Side-chain swaps in a minibinder against MotA

The starting design is a helical minibinder of 85 residues, modelled with its first and third helices against the flagellar motor protein MotA from Alphaproteobacteria. All structures and binding outcomes here are computed predictions, and none comes from an experiment.

Target sequence, possibly one domain of the protein: MAEKQIEEFRALFLDRQNQLIADEILSTGTVDYTPIYPREVMKRALTLSASAMIIVHNHPSGDPTPSKADIQMTKQLDEISKSLGIVLHDHLIIARGSEYSFKSEGLL

Starting binder: SVRERAEALDRRSHRWFRDVIRVATVSIGDLTDGEIEEYRRQFREMNAELQAIRREDPTLTEVITAIRIRLIGAIQYFERQLAAQ

In silico complex, binder last:
């Protein structure tokens, strides 16, 4: 029996004491593509007074490989967050039995 | 050296962080009590080693901060997902 696939982008926001102050779904969609806009992520980060964030993005397909759009969005977000003094610690793409880490792969 | 221990903990905590975030996101309902407690035990062990490193060489601020973000961020996310079951 096939389960419906739902792609989610989630942000974990931490304060200066490294406490998790928010765990928010930034976007949901079905199938291959759900855009994340760095401006909206940073608006939330600033509103929450976050000092660090972790992006969690699942691929229901089972393939954790980032798209070109994922890579571009992550690079833009990293640049913006650095200029605002907010650490993008990692972006993880999650599949059922595997994951991809932007930091581990040298893209952060 | 203390720096070498910090670098090892940096790598270990990152592997743990990736695994914890993944299971909390896609498998939280499949975890046994034993598996849950093992993730918690690993957190406590790594957090204790981090505190020891910080006491021995507090000038390692960048790596200490990175490890703290991973450990605290992941364990609190994990616990929130468990509570939401």
């Amino acid at each position: 029996m096939a389960e419906k696939q739902i792609e989610e982008f989630r942000a974990l926001f931490l304060d200066r004491q490294n406490q998790l102050i928010a765990d928010e779904i930034l976007s949901t969609g079905t199938v291959d593509y759900t855009p994340i806009y760095p401006r909206e992520v940073m608006k939330r980060a600033l509103t929450l007074s976050a000092s660090a964030m972790i992006i969690v993005h699942n691929h229901p397909s089972g393939d954790p490989t980032p798209s070109k759009a994922d890579i571009q969005m992550t690079k833009q977000l990293d640049e913006i967050s650095k200029s605002l003094g907010i650490v993008l610690h990692d972006h993880l793409i999650i599949a059922r039995g595997s994951e991809y880490s932007f930091k581990s792969e040298g893209l952060l | 050296s203390v720096r070498e221990r910090a670098e090892a903990l940096d790598r270990r905590s990152h592997r743990w962080f990736r695994d914890v975030i993944r299971v909390a996101t896609v498998s939280i309902g499949d975890l046994t009590d034993g598996e849950i407690e093992e993730y918690r035990r690993q957190f406590r062990e790594m957090n204790a080693e981090l505190q020891a490193i910080r006491r021995e060489d507090p000038t390692l601020t960048e790596v200490i901060t990175a490890i703290r973000i991973r450990l605290i961020g992941a364990i609190q996310y994990f616990e929130r997902q468990l509570a939401a079951q």

On helix 1, the binder's Phe17, Ile21, Thr25 and Val26 cover a hydrophobic patch on the target's strands, made of Ile54, Val56, Leu92 and Ile94. Beside it, binder Arg18 and Arg22 form salt bridges with target Glu99. Helix 3 meets a more polar surface that includes target Asn18, Gln19, Asp23 and His89. Each design is compared with the parent sequence, the best one so far, which at first is the starting design.

1. How do I69M and Y77L look for binding? Poor: predicted binding deteriorates sharply. In the parent sequence, these helix 3 residues touch separate sites, Ile69 at target Ala52 and His89, and Tyr77 at target Arg10, Leu12 and Asp23. The design has no reliable pose, so its contacts cannot show which swap is responsible.

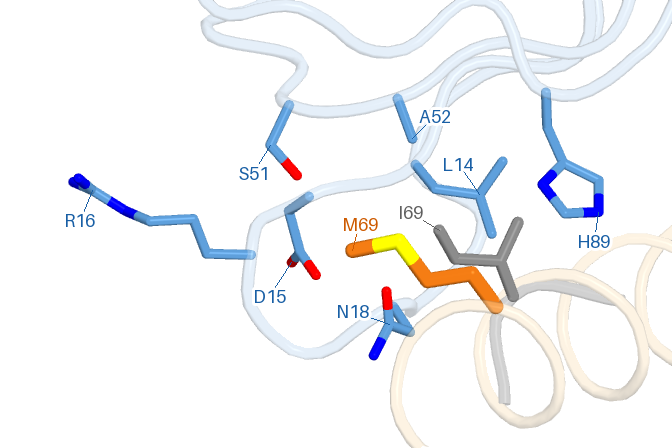
I69M laid onto the parent's pose near target Asn18, Ala52 and His89, with the old side chain gray, the new one orange and target residues blue. Each close-up shows one of several predicted models, with close polar atoms joined by dashes; a bond that most other predictions lack is treated as absent in the text.

2. How do R18F and R68Q change affinity for the target? They are predicted to lower it greatly, and the binder cannot be placed with confidence. Binder Arg18 pairs with target Glu99 and hydrogen-bonds to target Ser104, neither of which a phenylalanine side chain can do. Binder Arg68 only grazes target Gln17 and Asn18, making R18F the likelier cause, though it is not isolated.

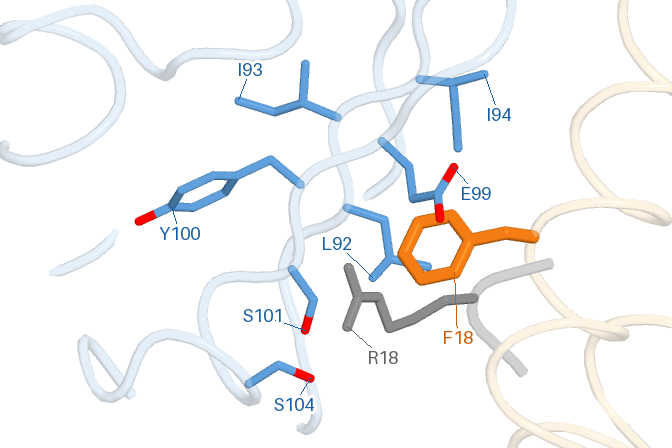
R18F beside target Leu92, Glu99, Ser101 and Ser104.

3. Can I order T65R with Q81N without worrying about losing binding? Yes, binding is expected to improve greatly. On helix 3, Thr65 has no consistent partner, while Arg65 just reaches target Ser51 and Val87. Shortening binder Gln81 to asparagine reduces a hydrogen bond with target Asp23 to a faint touch. These contacts do not explain so large a gain. Both swaps enter the parent sequence.

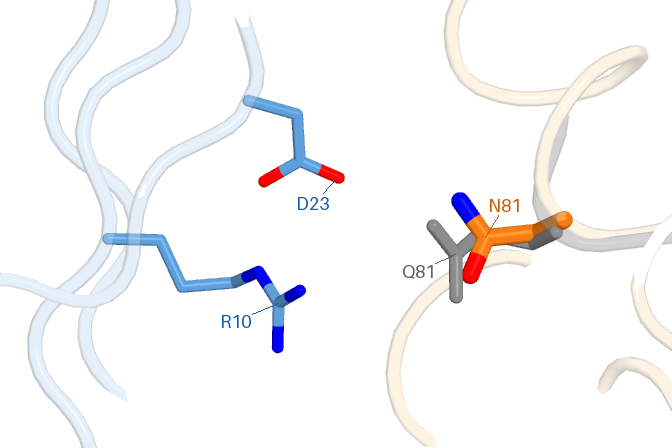
Q81N beside target Arg10 and Asp23.

4. What is the outlook for R22H with R65F? Poor, with a steep fall in predicted binding and no dependable pose. Binder Arg22 lies along target Ile94, Gly97 and Ser98 and pairs with Glu99. Histidine, shorter and mostly neutral, would probably struggle to do both. The design also replaces binder Arg65, which lightly touches target Ser51 and Val87, so the blame may be shared.

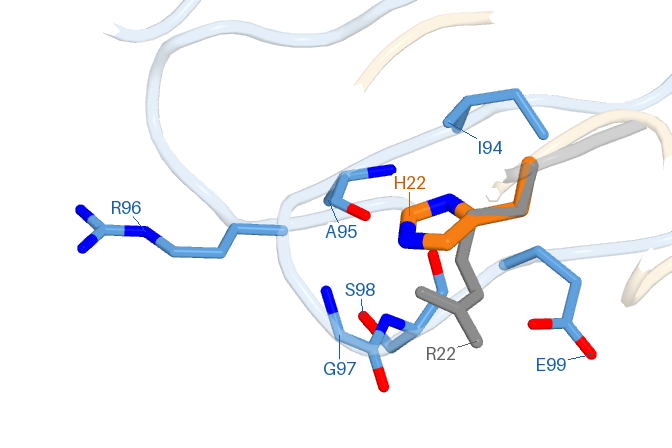
R22H laid onto the parent's pose, with target Ile94, Gly97, Ser98 and Glu99.

5. What do F17Y, R22F and Y77D do to affinity? They lower the computed affinity severely. F17Y adds a hydroxyl to a ring seated against target Ile54, Asp90 and Leu92. R22F removes a charge partner of target Glu99, and Y77D puts an acid where the tyrosine meets target Leu12 and Asp23, risking repulsion. Any of these could hurt, and no trustworthy pose emerges to separate them.

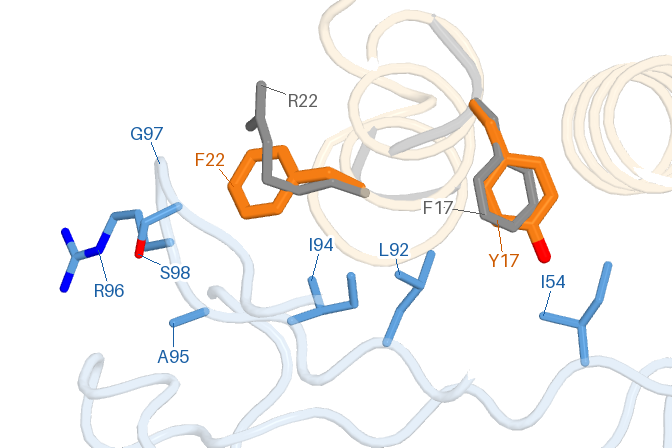
R22F and F17Y laid onto the parent's pose, with target Ile54, Leu92 and Ile94.

6. Is it safe for binding to order Q76N with Y77H? No, predicted binding drops a long way. Binder Gln76 hydrogen-bonds to a target loop, at Gln19 and the backbone of Leu20, while binder Tyr77 rests on target Leu12 and Asp23. Both replacements keep related chemistry but are shorter. They may fail to reach, although the modelled placement is too uncertain to check.

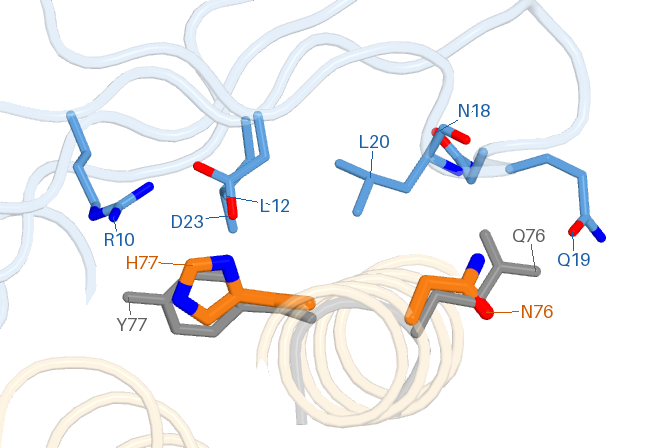
Y77H and Q76N near target Leu12, Gln19, Leu20 and Asp23.

7. How does R68A with I72N look for binding? Promising: modelled binding improves. Binder Ala68 sits against target Asn18, which the arginine only brushes. Binder Ile72 touches target Asn18 and Gln19, whereas Asn72 keeps only Asn18, and binder Gln76 also loses its packing against Gln19. Smaller or neutral polar side chains may suit this amide-rich loop. The parent sequence takes both swaps.

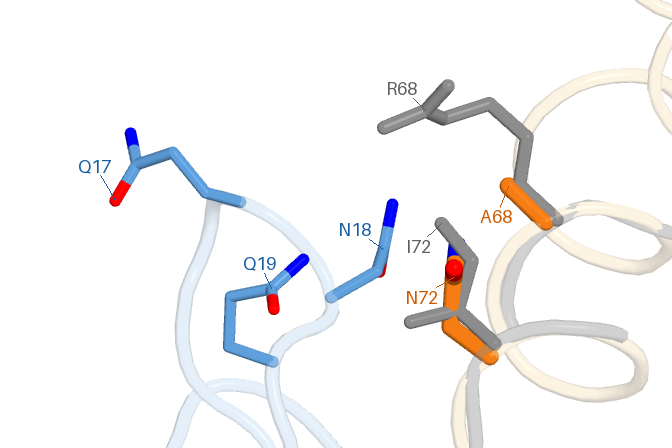
I72N and R68A facing target Gln17, Asn18 and Gln19.

8. How do R22L, A68T and R80F change affinity? Predicted affinity falls heavily, leaving no credible pose. Leucine cannot keep Arg22's salt bridge to target Glu99, and phenylalanine cannot keep Arg80's hydrogen bond to the backbone of target Leu20. Threonine also adds bulk where Ala68 meets target Asn18. Losing polar links on both helices is a plausible cause.

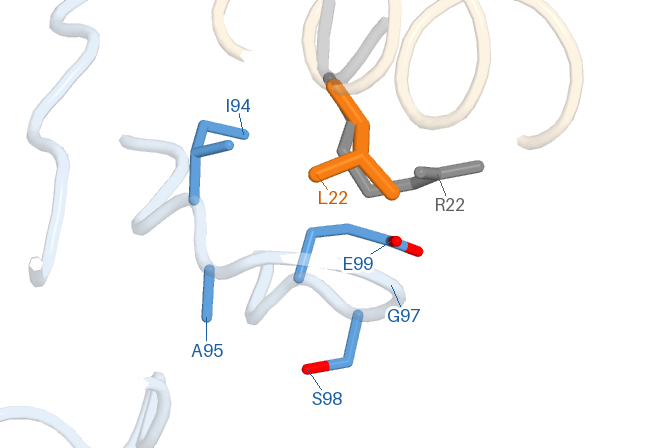
R22L laid onto the parent's pose, near target Ile94, Ser98 and Glu99.

9. Can I order V26A with R65M and keep the binding? No, binding is expected to drop. Binder Val26 rests on target Ile94, which alanine scarcely reaches. In the current parent sequence, Arg65 hydrogen-bonds to the backbone of target Ser51, while methionine merely skims target Val87. Binder Arg70 also stops packing against target His89. Either swap could account for the decline.

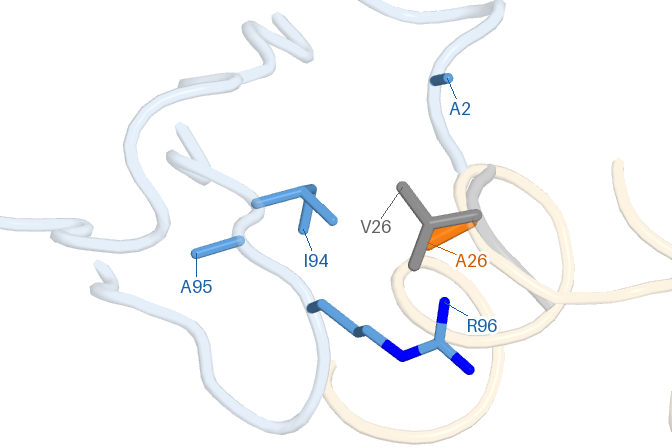
V26A beside target Ile94, Ala95 and Arg96.

10. How do D30E, D33P and R70N look for binding? Favorable: computed binding strengthens. On helix 1, Asp30 has no lasting contact, but the longer Glu30 forms a salt bridge with target Arg96, and binder Val26 gains a backbone hydrogen bond to the same residue. Asn70 keeps Arg70's hydrogen bond to target His89 without its packing. Position 33, on helix 2, has no steady partner before or after. Elsewhere, binder His14 gains contact with target Lys103, binder Ile69 trades target Ala52 for Asn18, and binder Asn72 stops packing there. The links to Arg96 may explain the gain, but no swap is isolated. All three join the parent sequence.

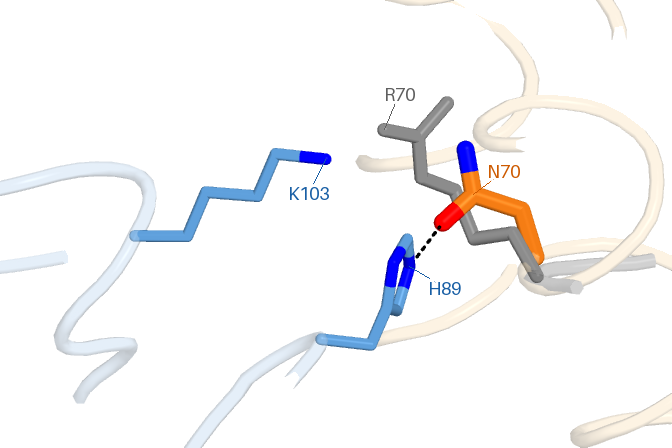
R70N with target His89 and Lys103.

11. What happens to affinity with R18A and N70F? It is predicted to fall sharply. Binder Ala18 touches target Leu92 and Glu99 but lacks the arginine's salt bridge to Glu99 and hydrogen bond to Ser104. Phe70 exchanges Asn70's hydrogen bond to target His89 for glancing contacts with His89 and Asn18. Binder Phe17 and Thr25 lose packing too, suggesting that helix 1 sits less snugly.

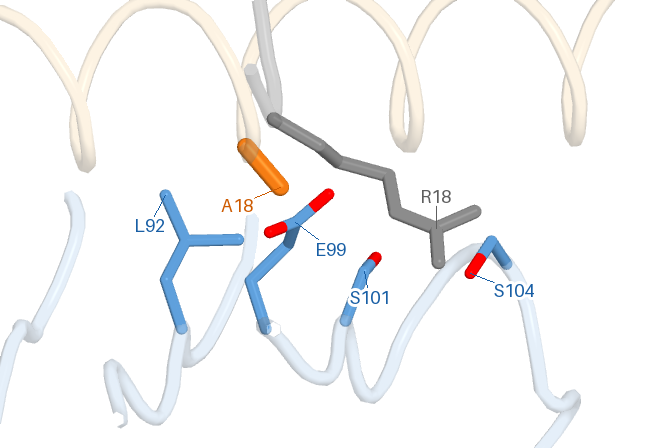
R18A near target Leu92, Glu99, Ser101 and Ser104.

12. Can I order R18Q with R80K without risking binding? Yes, predicted binding holds about steady, and the parent sequence stays as it is. Binder Gln18 loses the salt bridge but still lies against target Glu99 and Ser101 and hydrogen-bonds to Ser104. Lys80 gives up Arg80's contacts with target Leu20 and pairs with target Asp23. Hydrogen bonding may matter more than charge at position 18, unless the new salt bridge offsets the lost one.

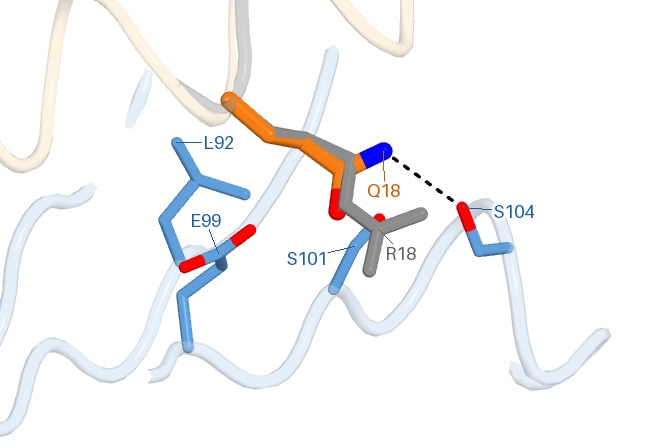
R18Q near target Leu92, Glu99, Ser101 and Ser104.

13. What is the outlook for R65T with Q76L? Unfavorable: modelled binding weakens. Binder Arg65 now hydrogen-bonds to both the backbone and side chain of target Ser51, whereas threonine only grazes target Asn18. Leu76 lies against target Gln19 and Leu20 without the glutamine's hydrogen bonds, and binder Arg80 loses its bond to the Leu20 backbone. Packing alone seems not to repay these polar losses.

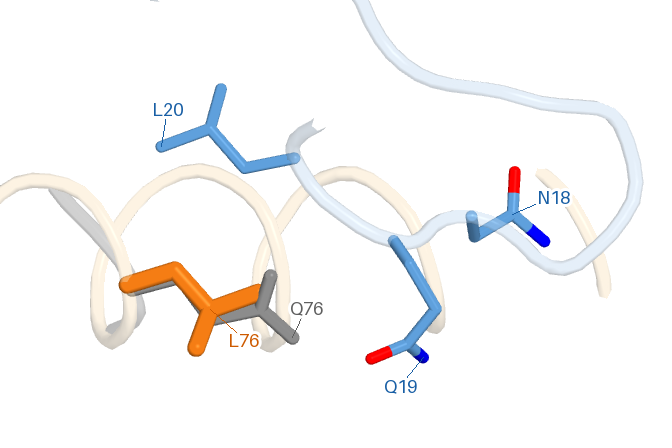
Q76L facing target Asn18, Gln19 and Leu20.

14. How do V26F and Y77R change affinity? They greatly lower the predicted affinity. Binder Phe26 keeps the valine's contacts with target Ile94 and Arg96 and adds Asn58 and Ala95. Binder Arg77 still touches target Leu12 and forms a salt bridge with Asp23, but brings positive charge close to target Arg10, a packing partner of the tyrosine. Repulsion there, or crowding at position 26, may outweigh the added contacts.

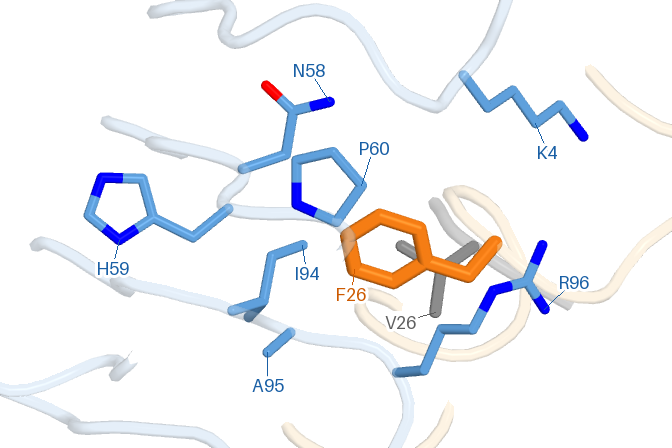
V26F among target Asn58, Ile94, Ala95 and Arg96.

15. Is it safe for binding to order G73V, Q76Y and R80L together? No, a large loss is predicted. On helix 3, Val73 presses on target Leu14 and Ile54, which glycine hardly touches. Tyr76 keeps contact with target Leu20 but loses the glutamine's hydrogen bonds, and Leu80 gives up the arginine's hold on Leu20, just brushing target Asp23. Binder Val26 and Ile69 also lose packing, so the valine may wedge the surfaces apart, though the missing hydrogen bonds could suffice.

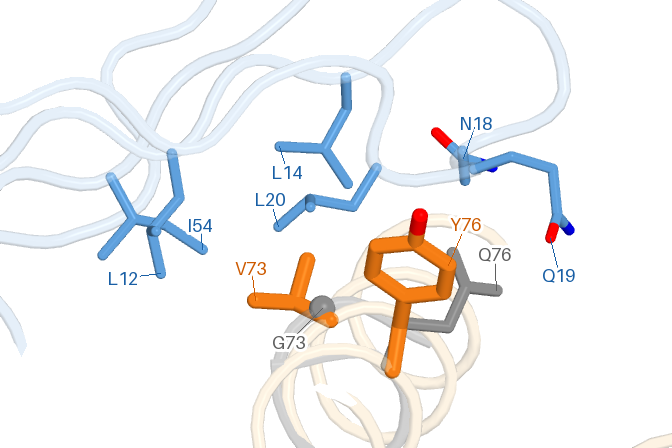
G73V and Q76Y with target Leu14, Gln19, Leu20 and Ile54.

16. How do H14S, R22L and R80T look for binding? Poor: computed binding deteriorates severely, and no reliable pose is found. In the parent sequence, His14 hydrogen-bonds to target Asp90 and Ser104, Arg22 holds target Glu99 and the Arg96 backbone, and Arg80 holds the backbone of target Leu20. The shorter replacements probably cannot maintain these links.

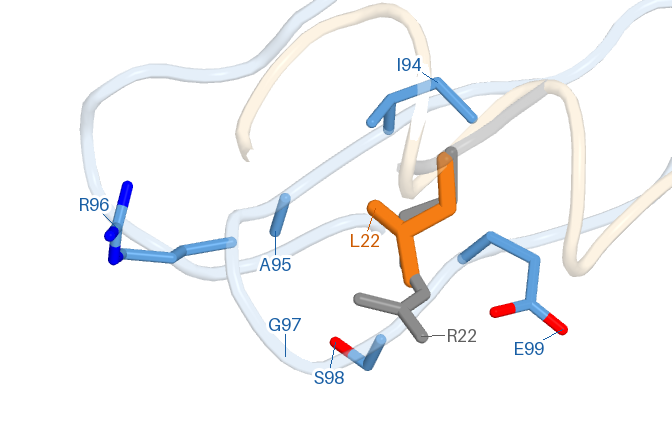
R22L laid onto the parent's pose, with target Ile94, Arg96 and Glu99.

17. What do R22F and E30K do to affinity? They are predicted to reduce it greatly, and the binder docks differently. Phe22 lies against target Leu14 and Asn18 instead of the arginine's site around target Ile94 and Glu99. Lys30 loses the glutamate's salt bridge with target Arg96 and finds no stable partner. These charge pairs may help to position helix 1.

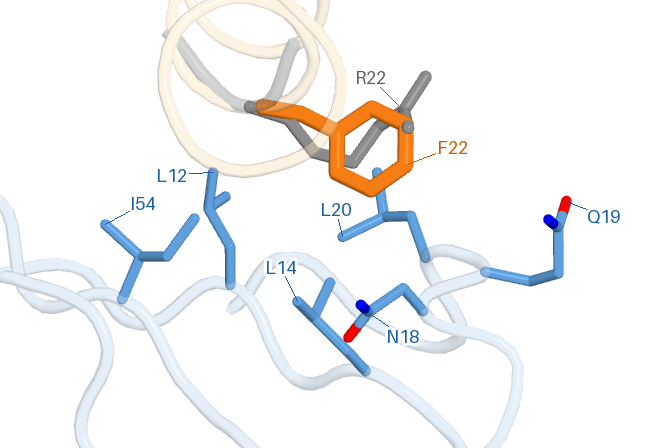
R22F with the parent binder laid onto this design's pose, near target Leu14, Asn18 and Leu20.

18. Can I order T25V with G29S without worrying about binding? No, binding is expected to drop steeply. Binder Thr25 rests on target Ile94, while Gly29, further along helix 1, has no regular contact. Valine is close to threonine in shape and would seem to suit an isoleucine neighbor. The design cannot be placed confidently, and the parent's contacts do not explain the result.

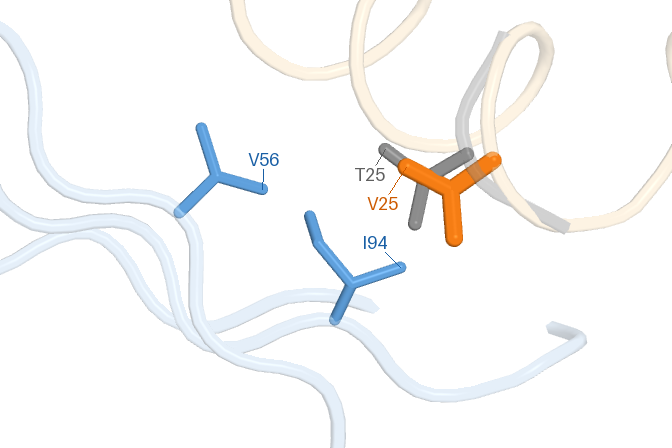
T25V laid onto the parent's pose, beside target Val56 and Ile94.

The best overall is design 10, which carries D30E, D33P, T65R, R68A, R70N, I72N and Q81N. It is predicted to bind far better than the starting design, and its interface is modelled with confidence.

Final binder: SVRERAEALDRRSHRWFRDVIRVATVSIGELTPGEIEEYRRQFREMNAELQAIRREDPTLTEVIRAIAINLNGAIQYFERNLAAQ

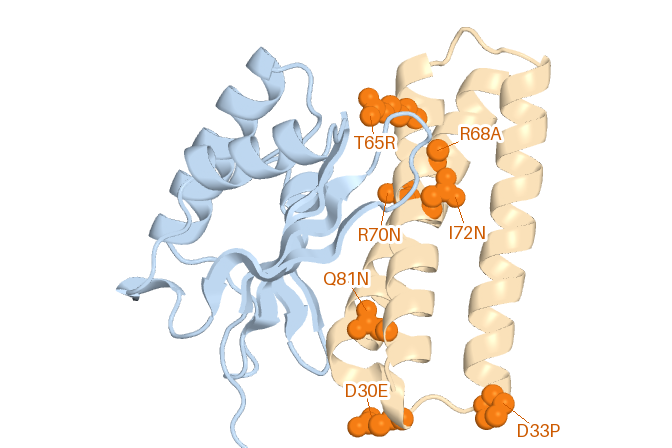
The final complex, with the target pale blue, the binder pale orange and side chains that differ from the start as orange spheres.

On helix 1, the predictions favor a largely hydrophobic center with a polar rim. Binder Phe17, Ile21, Thr25 and Val26 cover target Ile54, Val56, Leu92 and Ile94. Around them, His14 bonds to target Asp90 and Ser104, Arg22 pairs with target Glu99, and Glu30 pairs with target Arg96. Position 18 appears to want a long hydrogen-bond donor, either arginine or, alongside Lys80, glutamine.

On helix 3, they favor polar side chains that reach their partners: Arg65 for target Ser51, Asn70 for target His89, and Asn72, Gln76 and Arg80 for the backbone of the target's Asn18 to Leu20 loop. Packing comes from small Ala68, aliphatic Ile69 and aromatic Tyr77.

The predictions argue against replacing binder Arg22 or Tyr77, since every design that does so fares far worse. They also caution against exchanging hydrogen-bonding side chains for hydrophobic ones, placing positive charge near target Arg10 or Arg96, and enlarging binder Val26, Gly29 or Gly73. Because every design combines swaps, each preference for a single position remains an inference.